Tuning a nanobody against an iron-molybdenum cofactor biosynthesis domain

The target is a dinitrogenase iron-molybdenum cofactor biosynthesis domain-containing protein from Desulfosporosinus.

Target sequence: MAKKIAIPTNGEVLDAHFGRAAAFTVFEIEGQTARLVEVLSTVGLQHQHEGLANMFKNKGVEVLVCGGIGGGMINGLNAVGLQVVSGASGRVADVAQAYAEGKVVSTGSVCQHDHGHDHGHDHGHSCH

Starting nanobody, numbered sequentially: EVQLVESGGGLVQAGGSLRLSCVASGIISPDSLMAWYRQPPGNERDWVATIPDEMRGYADSVKGRFTVSRDNAKNTLYLQMNSLEPEDTATYYCWDNARNIWGQGTLVTVSS

Co-folded model of the target and the binder:
Amino acid sequence: MAKKIAIPTNGEVLDAHFGRAAAFTVFEIEGQTARLVEVLSTVGLQHQHEGLANMFKNKGVEVLVCGGIGGGMINGLNAVGLQVVSGASGRVADVAQAYAEGKVVSTGSVCQHDHGHDHGHDHGHSCH
Amino acid sequence: EVQLVESGGGLVQAGGSLRLSCVASGIISPDSLMAWYRQPPGNERDWVATIPDEMRGYADSVKGRFTVSRDNAKNTLYLQMNSLEPEDTATYYCWDNARNIWGQGTLVTVSS
């Protein structure tokens, strides 16, 4: 079964406010390609951790790729088997594709911006 | 306040076609994420199709039969539904992501 990831979505960009996102875009990762397979609406589930986790579980989502997220929320999602990758930003399709290509890691997230920003210094490891 | 109004639903025989429209009462950004969802009787609301192009996608169950499009000059989202099957019977809803607003729905009934 191909891995599924979810990205909090505001229009075409990742919603930096995970907890209040109106939608999550689900991509299926096949090799190094991300394919959009569903847009999940969060109507009635905003600010409800258990409802969101159940929705993701029922849809087979294994990974949440988001921007900012609190440690307590990460712990809660990990407890129900969801991996969290934080520190991502930009267009949803680009984030999904970067994830499929292995350019996004689960801890201390690294994006294409960090690679273009290493002009001899490494203290700027951020996903922007 | 922007409202979304769906129309074009009705009773159709299996194999038939319908085109749904969703008209916005105010300005919707041409780049805004919009989608069609459907709610079969007694079931939850399921995703059907999304626009614009970078986010364009279709549920596997409708791929090849349904086409989503938008006429930005008319603030109207369309869903062309071909080769309809009884399992397509549902209330179809239009949704705008940025405002998190829904239309009232339009009922599609596909008879065998």

All structures and binding outcomes here are computed predictions, not measurements.

How does the binder change E54→S affect the predicted favourability of binding? It goes up, and this candidate becomes the parent. E54, in CDR2, forms a salt bridge with the target's R91 but also sits near the like-charged target E12. Serine gives up the bridge and hydrogen bonds to E12, so replacing repulsion with a polar contact appears worth the trade.

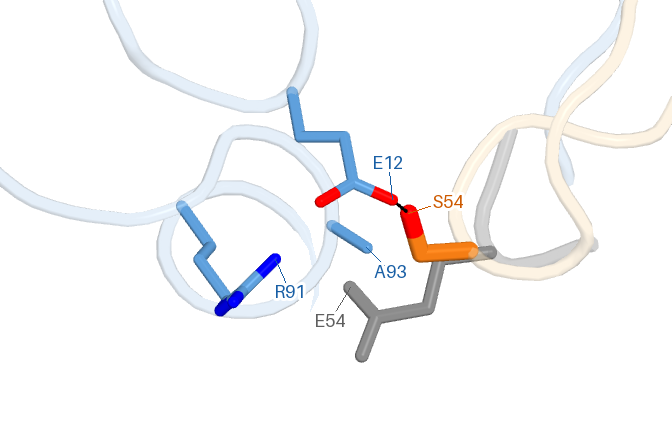
E54→S beside target E12, R91 and A93, with the old side chain gray, the new one orange and target residues blue. Dashes in these pictures mark polar contacts in a single prediction; the text follows the consensus of the predictions, so the two can differ.

Does T50→I + G57→A gain or lose predicted affinity? It loses, so the parent stays. In CDR2, I50 rests on target V39 as threonine did, and A57 packs against target L36, which glycine only grazed. The binder's M55 loses target T25, though these contacts don't clearly explain the decline.

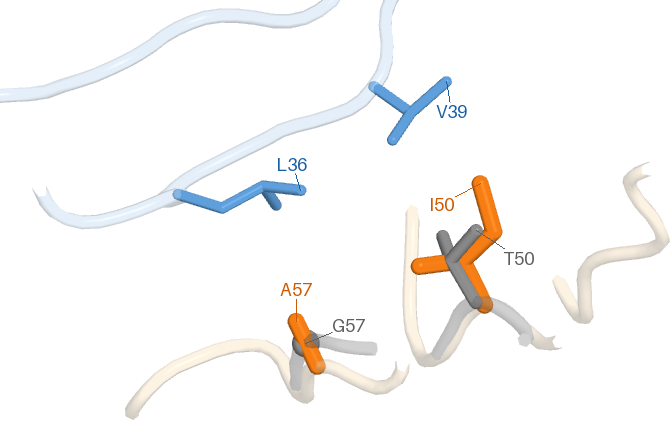
T50→I + G57→A with target L36 and V39.

Is P52→L + G57→A predicted to bind better, worse or the same? Better, and both changes carry forward. In CDR2, L52 keeps proline's contact with target E12 and adds V92, while A57 covers target L36 and V37, plausibly improving the hydrophobic fit.

The pose also shifts. In CDR1, S29 now hydrogen bonds to target E12, and D31 packs on E12 and pairs with target R91. Some contacts go, including the hydrogen bond from framework Y37 to the target's V39 backbone. Neither change can take sole credit.

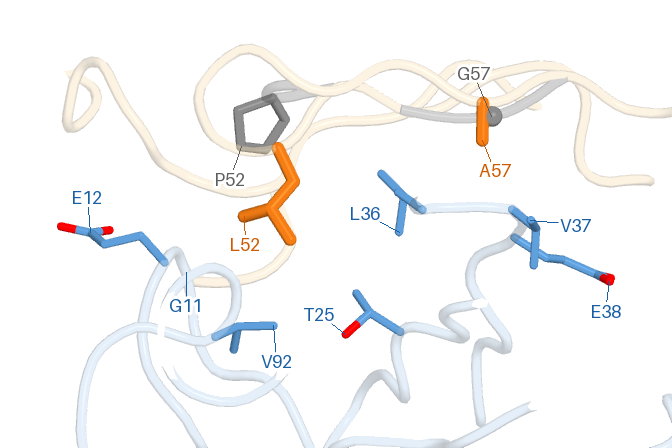
P52→L + G57→A near target E12, L36, V37 and V92, with the old binder laid onto the new pose.

In which direction does N97→D push predicted binding? Sharply downward, with no reliable pose. In the parent, this CDR3 asparagine hydrogen bonds to the backbone of target T9 and G11. Aspartate has nearly the same shape, but it adds a charge and cannot donate a hydrogen bond, which probably matters here.

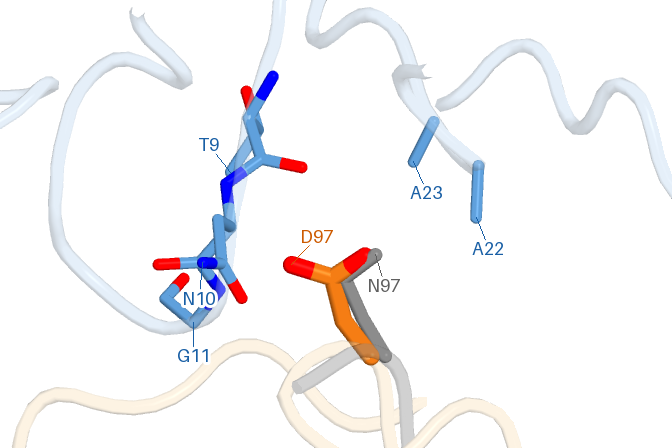
N97→D near target T9, N10 and G11, with the variant laid onto the parent's pose.

What does D31→W + S32→V do to computed binding? It falls steeply. W31 still touches target E12 but loses aspartate's salt bridge to R91, and V32 sits on target G11 as serine did. The binder's L33 also loses target T25, and its W47 loses V39, suggesting that the bulkier CDR1 disturbs the wider fit.

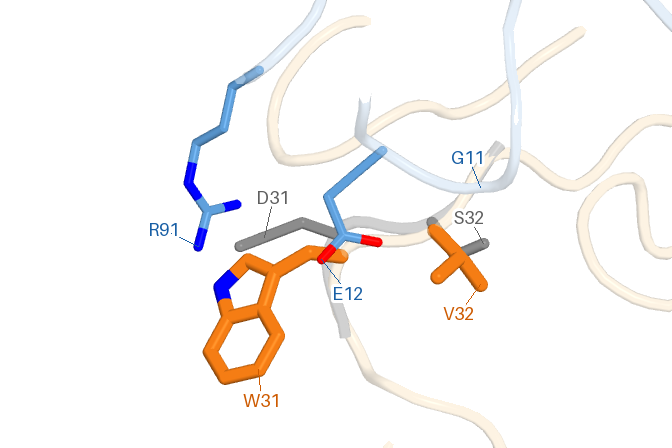
D31→W + S32→V with target G11, E12 and R91.

Does D53→T gain or lose predicted affinity? Neither, so the parent is kept. This CDR2 aspartate forms a salt bridge with target R91, which threonine merely brushes. The bridge seems dispensable, perhaps because the binder's D31 also pairs with R91.

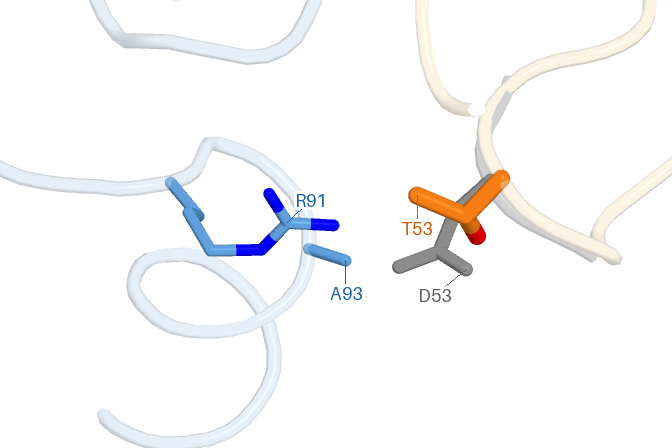
D53→T beside target R91 and A93.

Is R56→I + A57→F better, worse or the same in the prediction? Much worse, and the complex cannot be placed with confidence. The parent's R56 hardly reaches target L36, whereas A57 lies against L36 and V37. A phenyl ring may be too large there, although the two changes can't be separated.

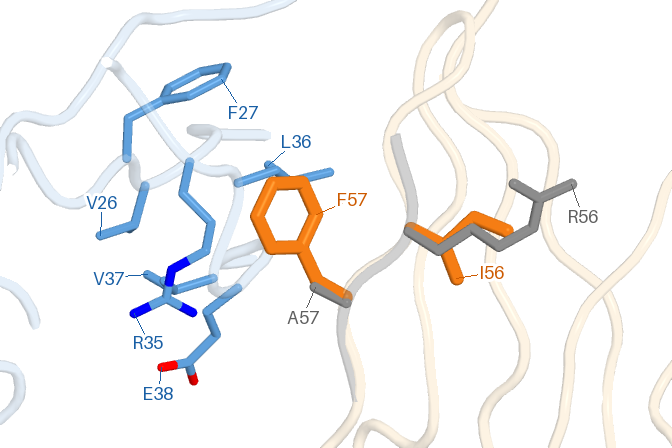
R56→I + A57→F near target L36, V37 and E38, with the variant laid onto the parent's pose.

Which way does A57→I + N97→L move modelled binding? Far downward, again without a trustworthy pose. Leucine has no side-chain group to hydrogen bond with the target's T9 and G11 backbone, and isoleucine adds bulk against target L36 and V37. Either could be responsible.

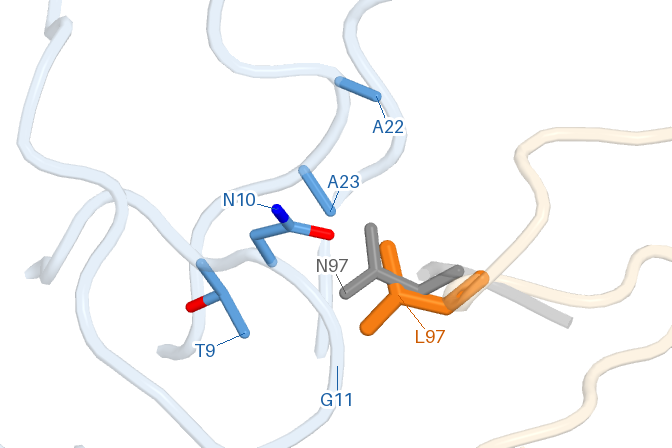
N97→L near target T9, G11 and A22.

How does N97→Y affect the predicted favourability of binding? It drops sharply, leaving the pose uncertain. Tyrosine can hydrogen bond, but its hydroxyl sits at the end of a large ring, probably too far out to replace asparagine's bonds to target T9 and G11.

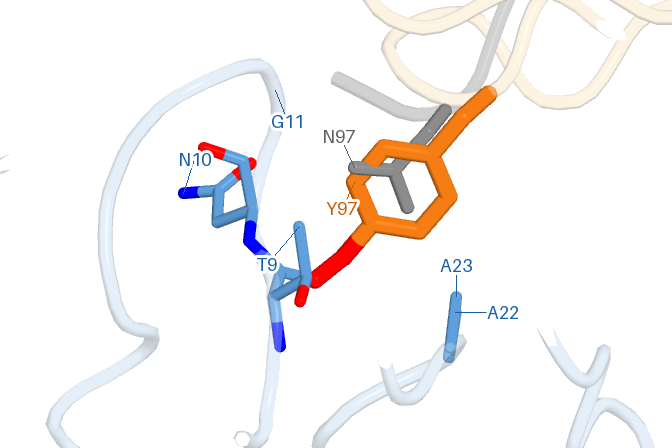
N97→Y near target T9, N10 and G11.

Does T50→Y + L52→I gain or lose computed affinity? It roughly holds, and the parent stays. Y50 adds packing on target E38 and a hydrogen bond to the V39 backbone, while I52 keeps target V92 and trades E12 for L36. The binder's L33, W47 and W95 each lose some packing, so gains and losses may cancel.

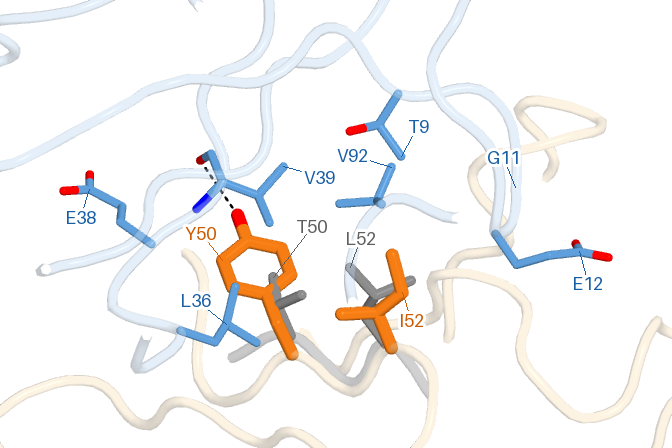
T50→Y + L52→I with target E12, L36, E38, V39 and V92.

Is L33→I + L52→I expected to bind better, worse or the same? Far worse, with no dependable pose. The parent's L33, in CDR1, packs on target T9 and T25 and makes a backbone-to-backbone hydrogen bond with G11. Since I52 was tolerated alongside Y50, suspicion falls on I33, whose branch near the main chain could disturb that arrangement.

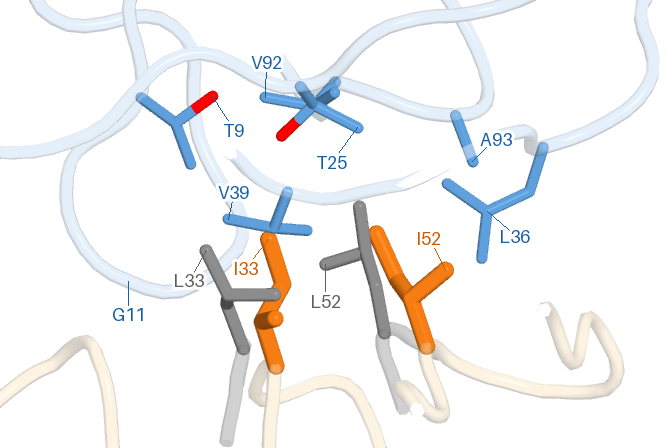
L33→I + L52→I near target T9, G11, T25 and V92.

In which direction does S32→N + M55→W push predicted binding? Steeply downward, and no convincing complex emerges. The parent's S32 lies against target G11, and M55 in CDR2 nestles among target F27, L36 and A93. A rigid tryptophan may not fit where flexible methionine does, though the larger N32 could also contribute.

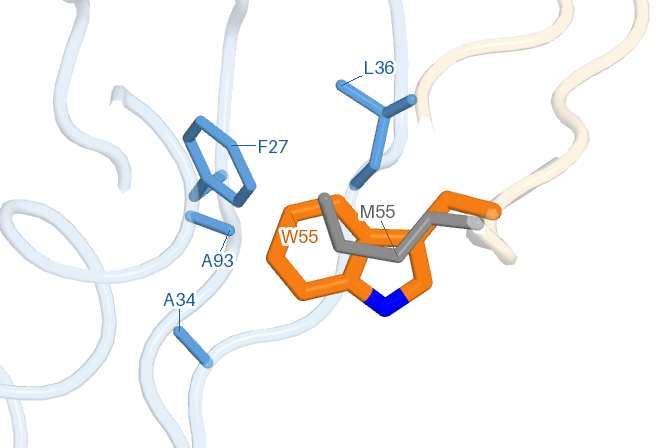
M55→W among target F27, A34, L36 and A93.

What does D31→G + S32→G do to modelled binding? It leaves it about level, and neither change is kept. The glycines only skim target G11 and E12, and the salt bridge from position 31 to target R91 disappears. This suggests that added bulk, more than the missing bridge, hurt the W31 and V32 candidate.

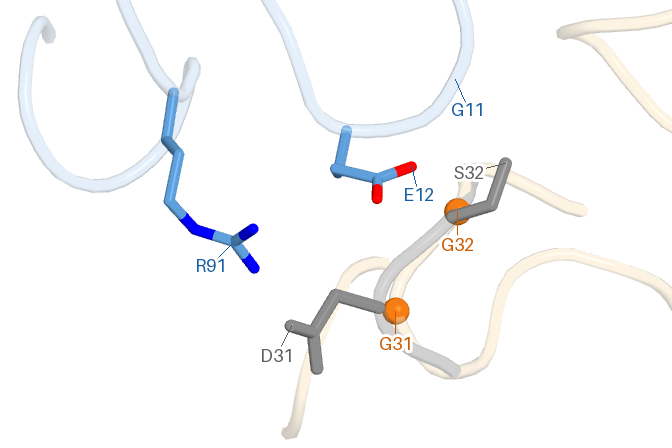
D31→G + S32→G with target G11, E12 and R91.

Does S32→R + A57→I gain or lose predicted affinity? It loses a great deal. R32 still meets target G11, and I57 extends alanine's contacts to target E38. But the binder's L33 comes away from target T9 and T25, and its W47 from E38. The larger side chains seem to add local contact at the expense of the overall fit.

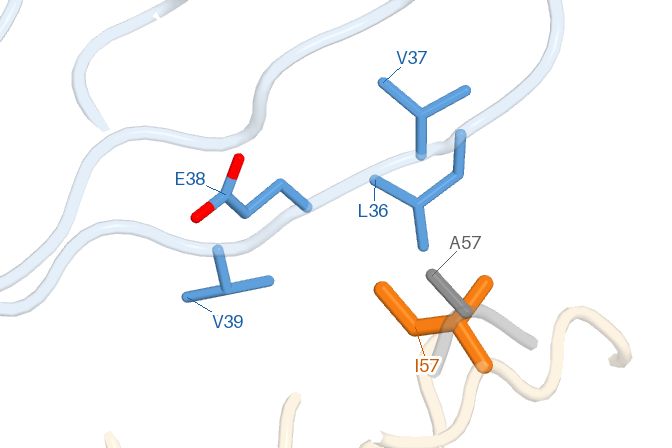
A57→I against target L36, V37, E38 and V39.

Is R56→K + Y58→E better, worse or the same for computed binding? About the same, so the parent stands. Lysine grazes target L36 just as arginine did, and E58 loses tyrosine's faint touch on target V37. Both CDR2 positions appear peripheral.

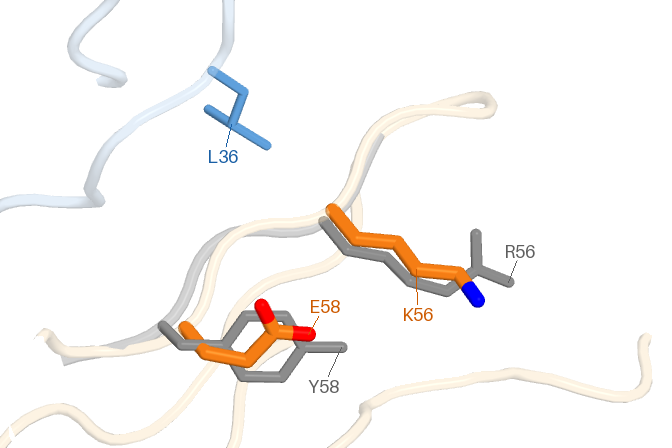
R56→K + Y58→E near target L36.

Which way does T50→N + M55→V move predicted binding? Far downward, with the pose unresolved. Asparagine brings a polar amide to the target's hydrophobic V39, and valine may be too short to fill methionine's place among target F27, L36 and A93. The blame can't be assigned to either alone.

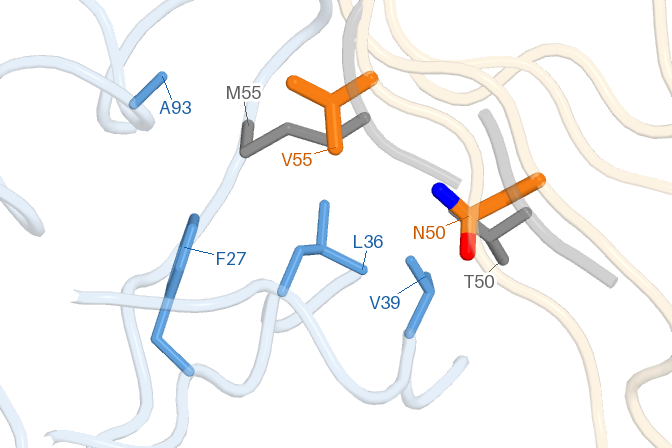
T50→N + M55→V near target F27, L36, V39 and A93.

How does N97→H affect the predicted favourability of binding? It falls sharply, and no pose is credible. Histidine can donate and accept hydrogen bonds, but its ring presumably cannot match asparagine's geometry against target T9 and G11. With aspartate and tyrosine also faring badly alone, the site seems to need both the amide and its compact shape.

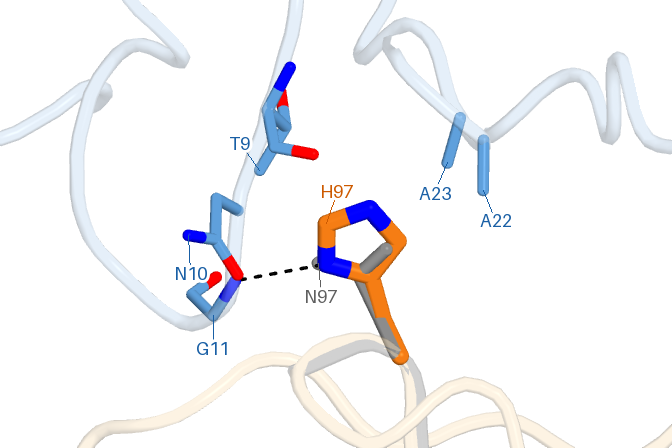
N97→H near target T9, G11 and A23.

Does T50→I + D53→E gain or lose predicted affinity? It gains, and becomes the parent. Where threonine touched only target V39, I50 spans L36, E38 and V39, while E53 keeps the salt bridge to target R91. In CDR3, W95 gains target V39 and loses A22. The broader packing is a plausible cause, though it is not isolated. I50 was earlier part of a losing pair, before the pose shifted, so its value may depend on its surroundings.

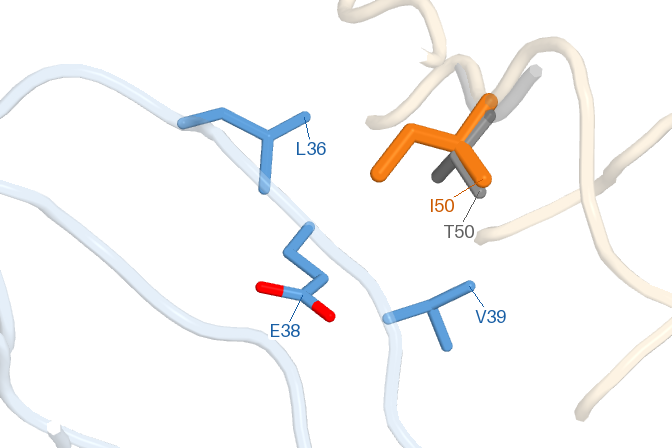
T50→I against target L36, E38 and V39.

Is S32→Y + I50→F predicted to be better, worse or the same? Much worse, with no secure pose. Rings replace the small serine on target G11 and the isoleucine on target L36, E38 and V39. Tyrosine was tolerated at position 50 in an earlier pair, while every enlargement at 32 has accompanied a large loss, making Y32 the likelier culprit.

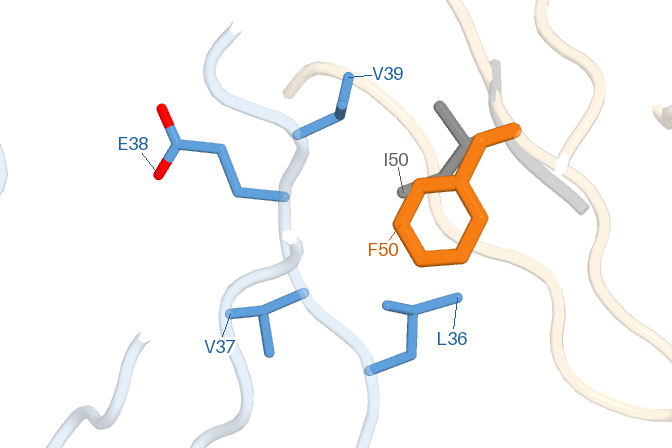
I50→F near target L36, V37, E38 and V39, with the variant laid onto the parent's pose.

The best design overall carries T50→I + P52→L + D53→E + E54→S + G57→A. It is predicted to bind far better than the start, with a confidently modelled interface.

Final sequence: EVQLVESGGGLVQAGGSLRLSCVASGIISPDSLMAWYRQPPGNERDWVAIILESMRAYADSVKGRFTVSRDNAKNTLYLQMNSLEPEDTATYYCWDNARNIWGQGTLVTVSS

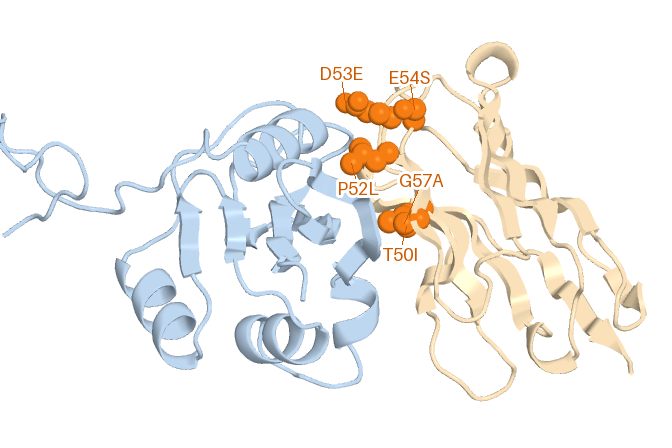
The final complex, with the target pale blue, the binder pale orange and side chains that differ from the start as orange spheres.

Against this target, the predictions favor well-fitted hydrophobic side chains on the patch around its L36, V37, V39 and V92. The binder supplies I50, L52 and a small A57, with M55 reaching target F27 and A93, and W47 and W95 flanking V39. At the target's T9 to E12 stretch, they favor N97 and L33 for backbone hydrogen bonds, S29 to bond with E12, and a small residue at 32. Acids at binder positions 31 and 53 suit target R91, though either bridge seems expendable, and serine is preferred to glutamate at 54, near target E12.

The predictions argue most clearly against replacing the binder's N97. On the evidence of paired changes, they also discourage enlarging positions 32 or 57 and swapping out L33 or M55.